# Nanobody variants against an Actinomycetota deaminase

The target was a deaminase from Actinomycetota.

Target sequence: MPFIRAWRYDVSQPVAHYSASYRAGDLLFVSGQLGLADGSLVEGVELQTAQALTNAQGVLMDHGLTLADVVKCTVFMTDIENFSTINSVYADAFGEHRPSRSAIAVKALPLGGLVEIEAIAHISSP

Starting nanobody, numbered sequentially along the chain: QVQLVESGGGLVQAGGSLRLSCAASGSISSFNTMGWYRQAPGKERELVAAITFSGLPAYADSVKGRFTISRDNAKNTVYLQMNSLKPEDTAVYYCNFRLRDPDSPDLEIEEYWGKGTPVTVSS

All structures and binding effects described here were predicted by computation, and none was measured in the laboratory.

## Arg98Leu

This replacement swapped a positive charge in the binder's CDR3 for a hydrophobic side chain. The starting design, as the current lead, had no reliable pose, so Arg98 had no known partner. For the Arg98Leu variant, predicted affinity declined. Its position on the target was also uncertain, and no contact could explain the drop.

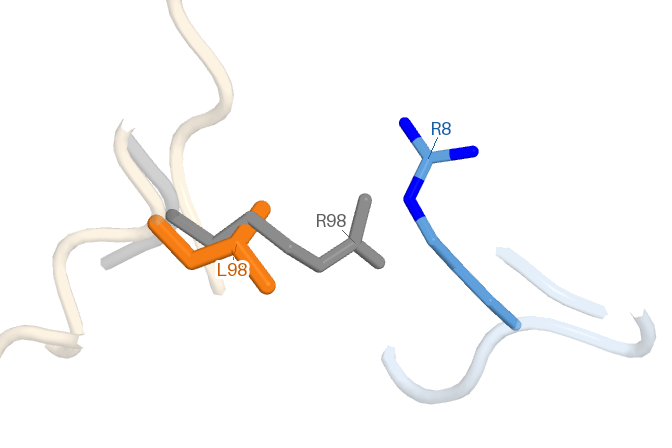
Arg98Leu near target Arg8, with the old binder laid onto the new pose (old side chain gray, new one orange, target residues blue). Here and below, any dashes link polar atoms that lie close in one sampled model; only those that persist from model to model count as bonds in the text.

## Leu56Phe + Arg100Lys

An aromatic ring went into CDR2, and a CDR3 arginine became lysine, keeping its charge. Neither original residue had defined contacts. The pair rendered the binder less potent in the prediction. The pose stayed unresolved, and this variant alone could not separate the two effects.

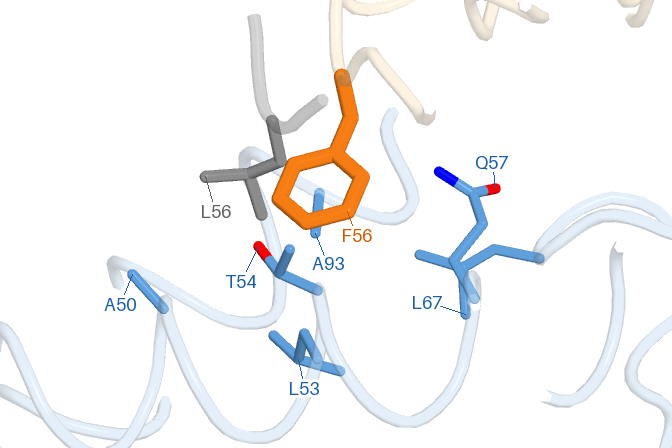
Leu56Phe with target Ala50, Leu53, Thr54, Gln57, Leu67 and Ala93.

## Phe31Ile + Thr52Phe + Pro57Ser

This variant removed a ring from CDR1, added one to CDR2 and freed the CDR2 backbone of a proline, all at positions without established partners. The computed bottom line was poorer binding. No dependable pose emerged to show which replacement was responsible.

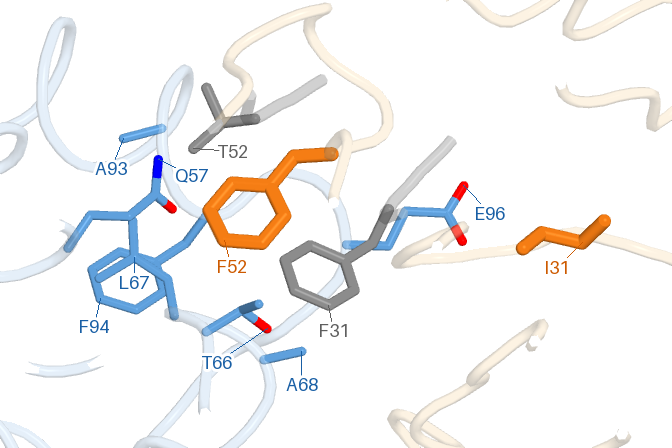
Thr52Phe and Phe31Ile with target Gln57, Thr66, Leu67, Ala68, Ala93, Phe94 and Glu96.

## Phe31Leu + Ser54Arg + Leu56Phe

Here CDR1 lost its ring to leucine, while CDR2 gained a long, positive side chain and a phenylalanine. What the old residues touched was unknown. With all three applied, binding was predicted to be reduced. The placement remained too uncertain to suggest why.

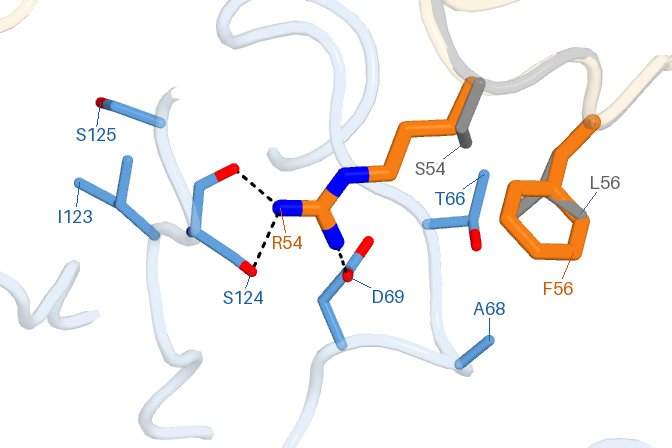
Leu56Phe and Ser54Arg with target Thr66, Ala68, Asp69, Ile123, Ser124 and Ser125, the old binder laid onto the new pose.

## Leu56Phe

The CDR2 phenylalanine was next tried alone, in place of a leucine with no assigned contacts. According to the prediction, it made the binder worse at holding the target. The larger hydrophobic side chain was not enough to settle the starting design into a pose.

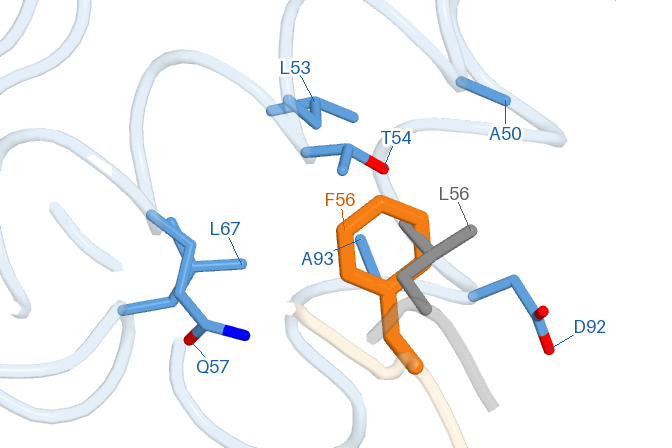
Leu56Phe with target Ala50, Leu53, Thr54, Gln57, Leu67, Asp92 and Ala93.

## Arg100Lys

Binder Arg100, which had no identifiable partner, was likewise replaced alone. Lysine keeps the charge but offers fewer hydrogen-bond donors. The variant was flagged as probably looser than the current lead in the model. With neither design reliably docked, the cause was unclear.

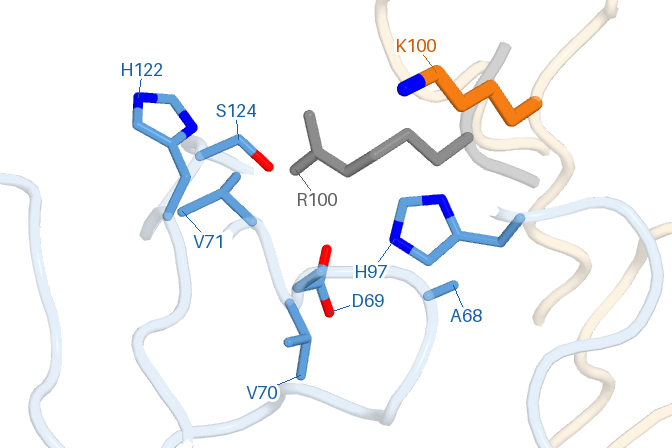
Arg100Lys with target Ala68, Asp69, Val70, Val71, His97, His122 and Ser124.

## Ile109Glu

This replacement put a negative charge into an already acidic stretch of CDR3, at an isoleucine whose contacts were undetermined. For the Ile109Glu variant, computed affinity fell. Again there was no trustworthy interface to interpret, and the starting design remained the current lead.

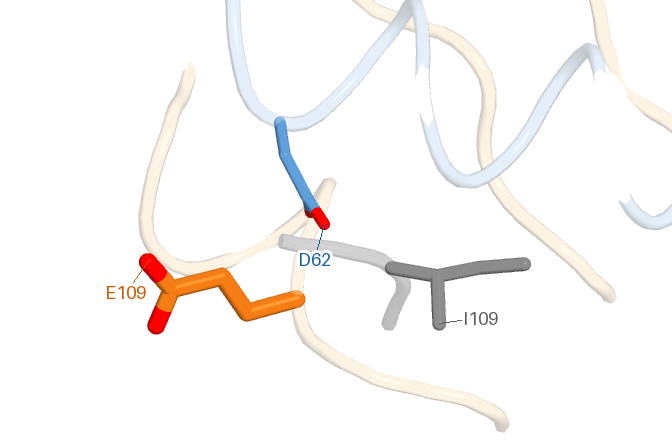
Ile109Glu near target Asp62, with the old binder laid onto the new pose.

## Leu56Phe + Ala58Gly + Arg100Lys

The earlier pair returned together with removal of the methyl group at CDR2 position 58. None of the three original residues had a defined partner. The combination rendered the binder more potent in the prediction, and it became the current lead.

A credible pose now appeared. Binder Phe56 nestled among target Leu53, Thr54, Gln57, Leu67 and Ala93, a largely nonpolar patch formed by helices, and made a backbone hydrogen bond with Gln57. Binder Gly58 grazed target Gln57 and Met61, while Lys100 had no lasting contact.

Because the other two replacements had fared worse both singly and together, Ala58Gly made the difference in this background, although it was never tried alone. Glycine may have given CDR2 the room or flexibility to lie against the target helix and seat the ring.

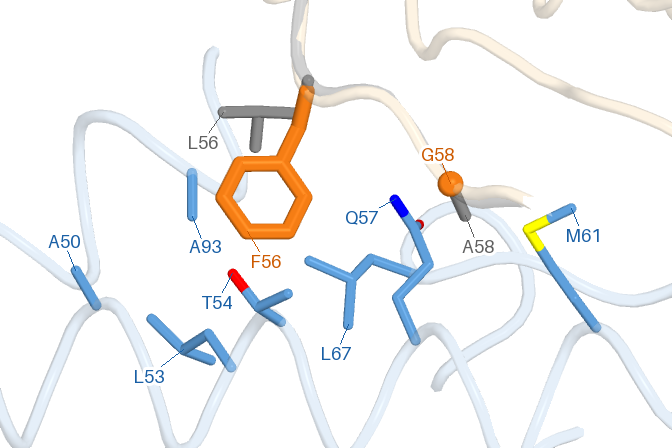
Leu56Phe and Ala58Gly with target Ala50, Leu53, Thr54, Gln57, Met61, Leu67 and Ala93, the old binder laid onto the new pose.

## Pro57Val

In the current lead, the backbone of binder Pro57 was hydrogen-bonded to target Gln57. The bottom line on Pro57Val was far poorer predicted binding. The variant no longer docked convincingly. Valine has the same backbone carbonyl, so the loss more likely reflected proline's role in shaping CDR2 between Phe56 and Gly58.

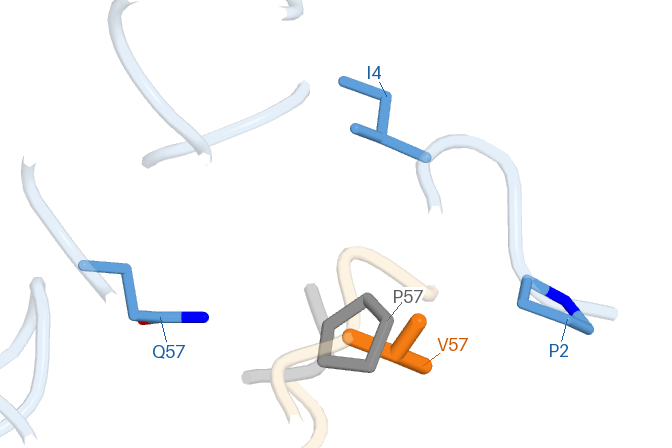
Pro57Val with target Pro2, Ile4 and Gln57.

## Phe56Val

A short, branched side chain replaced the binder ring that lay against target Leu53, Thr54, Gln57, Leu67 and Ala93. With Phe56Val applied, binding was expected to be greatly reduced. The pose became unreliable. Valine was probably too small to span the patch, suggesting that the ring had become an anchor.

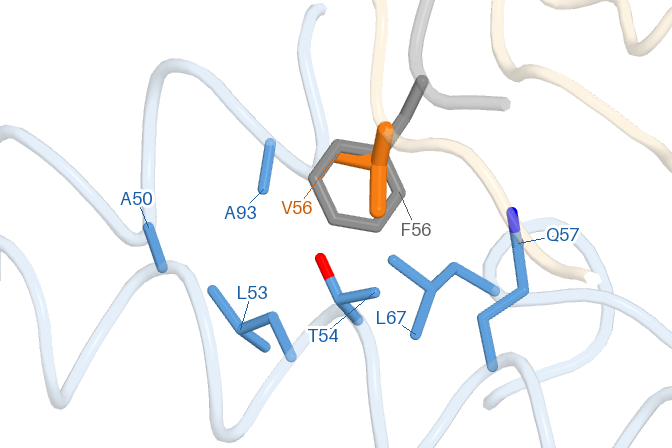
Phe56Val with target Ala50, Leu53, Thr54, Gln57, Leu67 and Ala93.

## Thr33Ser

This replacement trimmed a methyl group from CDR1 Thr33, which only brushed target Thr66 and Ala68. According to the prediction, it made the binder far better at holding the target, and the variant became the current lead.

Binder Ser33 sat firmly against target Thr66, in a loop. Elsewhere, binder Ala50 gained contact with target Met61, while binder Phe31 lost its packing against target Glu96. The smaller side chain may have let the surfaces settle closer together, which would explain so large an effect from one methyl group.

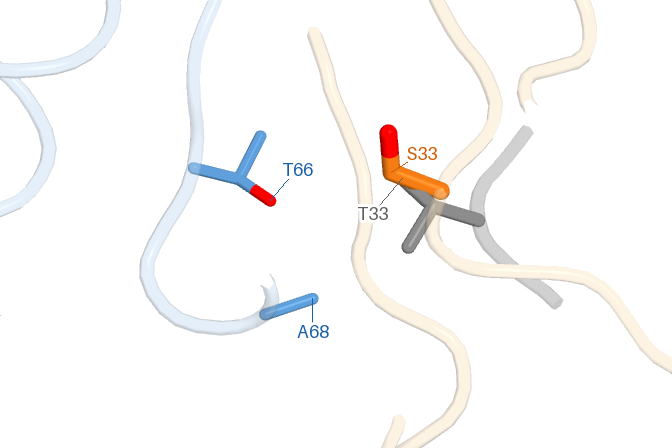
Thr33Ser with target Thr66 and Ala68.

## Asn32Ser + Thr52Ile

In CDR1, Asn32 rested against target Ala68 and hydrogen-bonded to its backbone and to target Asp69. In CDR2, Thr52 leaned on target Thr66. The double replacement was flagged as probably tighter in the model, and it took over as the current lead.

Binder Ser32 lost both hydrogen bonds and kept only a light touch on target Ala68, while Ile52 covered both Thr66 and Ala68. Binder Phe56 also stopped packing against target Gln57. Added nonpolar contact may have outweighed the lost hydrogen bonds, which must compete with water, but neither replacement was tested separately.

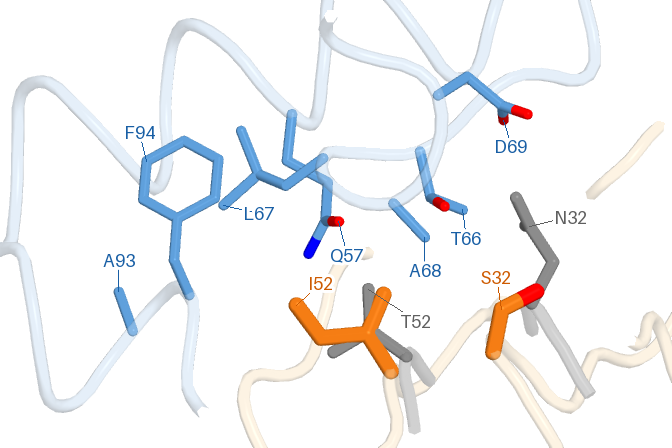
Thr52Ile and Asn32Ser with target Gln57, Thr66, Leu67, Ala68, Asp69, Ala93 and Phe94.

## Ile52Lys + Phe56Tyr

This variant added a charge at binder Ile52, which covered target Thr66 and Ala68, and a hydroxyl to Phe56, which touched target Leu53, Thr54, Leu67 and Ala93. Predicted affinity declined steeply. No reliable pose survived. Burying either polar group against this mostly nonpolar surface could have been costly, though their shares of the loss were unknown.

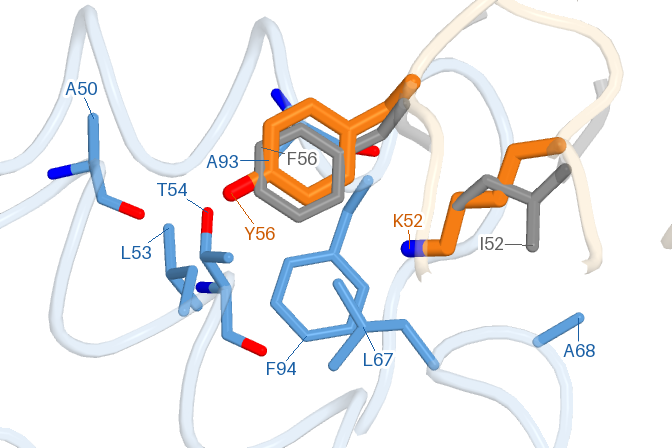
Phe56Tyr and Ile52Lys with target Ala50, Leu53, Thr54, Leu67, Ala68, Ala93 and Phe94, the variant laid onto the earlier design's pose.

## Glu111Asp

CDR3 Glu111, then without a consistent target contact, was shortened by one carbon. The replacement rendered the binder neither more nor less potent in the prediction. Asp111 just reached target Pro126, at the end of the chain. Keeping the charge at such a peripheral site probably changed little, and the current lead retained glutamate.

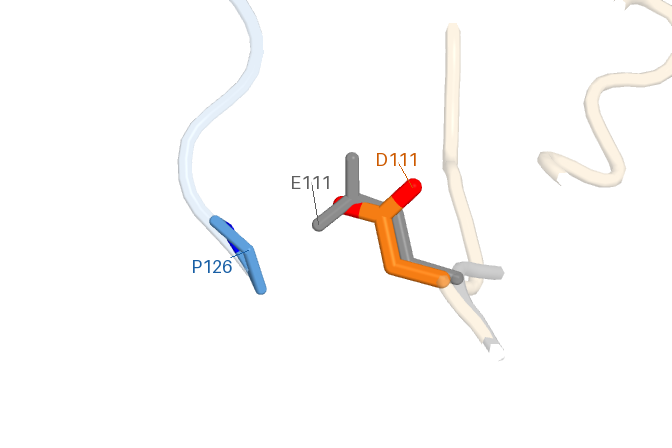
Glu111Asp beside target Pro126.

## Phe53Ser

A small polar residue replaced CDR2 Phe53, whose ring only skimmed target Glu96. The computed bottom line was improved binding, and this variant became the current lead. Ser53 made no persistent contact, so no new interaction explained the gain. Removing a bulky, poorly buried ring beside an acidic residue may simply have eased the fit.

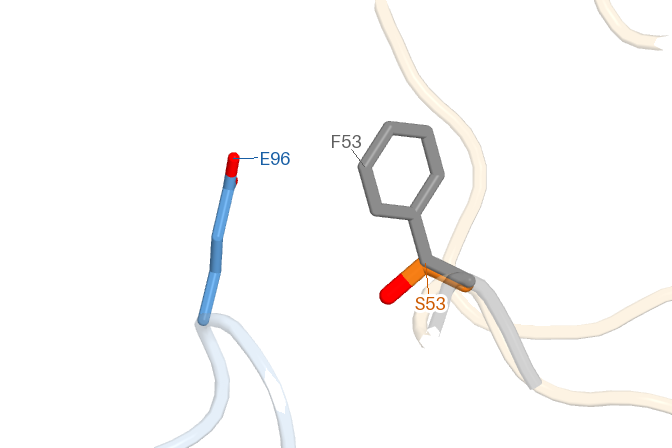
Phe53Ser near target Glu96.

## Phe56Leu + Ile109Leu

Binder Phe56, still against target Leu53, Thr54, Leu67 and Ala93, reverted to leucine. So that CDR3 changed only in branching, leucine also stood in for Ile109, which rested on target Ser124. With both applied, binding was predicted to be sharply reduced.

Leu56 reached only target Leu67, and Leu109 made just glancing contact with target Asp69 and Ser124. The underfilled patch at binder position 56 echoed the valine result and was a likely cause, although the looser CDR3 contact may also have contributed.

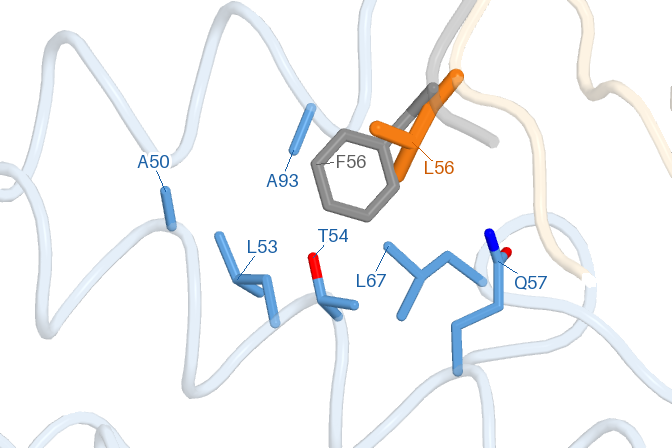
Phe56Leu with target Ala50, Leu53, Thr54, Gln57, Leu67 and Ala93.

## Ser104Gly

This replacement removed the side chain of CDR3 Ser104, which had no regular contact with the target. According to the prediction, the binder became no better or worse at holding it. Gly104 also stayed clear of the target, and binder Ile52 lost a contact with target Leu67 at no evident cost. The position probably lay outside the interface, and serine was kept.

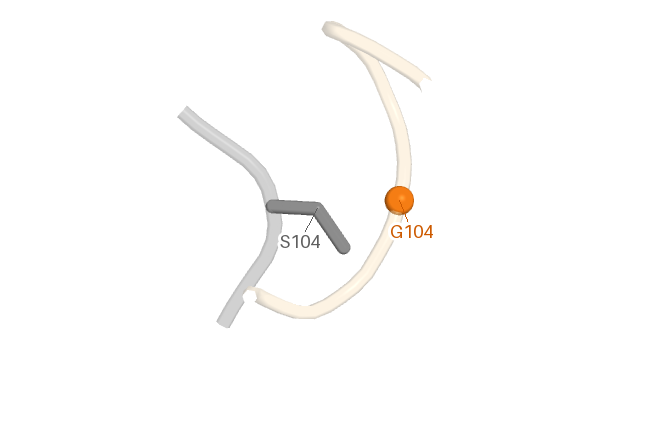
Ser104Gly, with no target residue close enough to be drawn.

## Best design and what the target wants

The best design was the Phe53Ser variant, carrying Asn32Ser + Thr33Ser + Thr52Ile + Phe53Ser + Leu56Phe + Ala58Gly + Arg100Lys. It had a confidently modelled interface and was predicted to bind far better than the starting design.

Its sequence: QVQLVESGGGLVQAGGSLRLSCAASGSISSFSSMGWYRQAPGKERELVAAIISSGFPGYADSVKGRFTISRDNAKNTVYLQMNSLKPEDTAVYYCNFRLKDPDSPDLEIEEYWGKGTPVTVSS

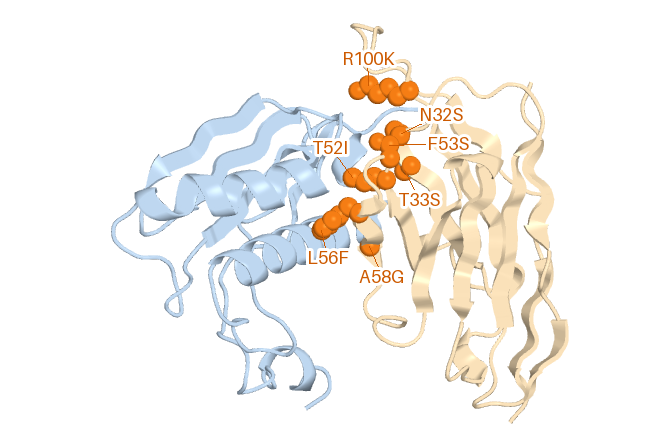
The whole final complex, with the target pale blue, the binder pale orange and the side chains that differ from the start as orange spheres.

The predictions favored an interface centered on CDR2. Binder position 56 called for phenylalanine over target Leu53, Thr54, Leu67 and Ala93, but only once Gly58 was present. Proline suited position 57, with its backbone bonded to target Gln57. Nonpolar Ile52 covered target Thr66, Leu67 and Ala68, and binder Ser54 hydrogen-bonded to the backbone of target Ala93. Small residues were favored nearby, with serine at binder positions 33 and 53.

Other modelled contacts surrounded this core, though their individual worth was not established. Binder Ala50 and framework Leu47 met target Met61, and Leu47 also met Gly64. In CDR3, Arg98 formed a salt bridge with target Asp69, and Leu107 lay against target His122 while making a backbone hydrogen bond to Ser124. Binder Ile109 and Glu111 rested on target Ser124 and Pro126, respectively.

The predictions argued against shrinking binder Phe56, replacing Pro57, adding polar groups at positions 52 and 56 together, or keeping needless bulk at positions 33, 53 and 58.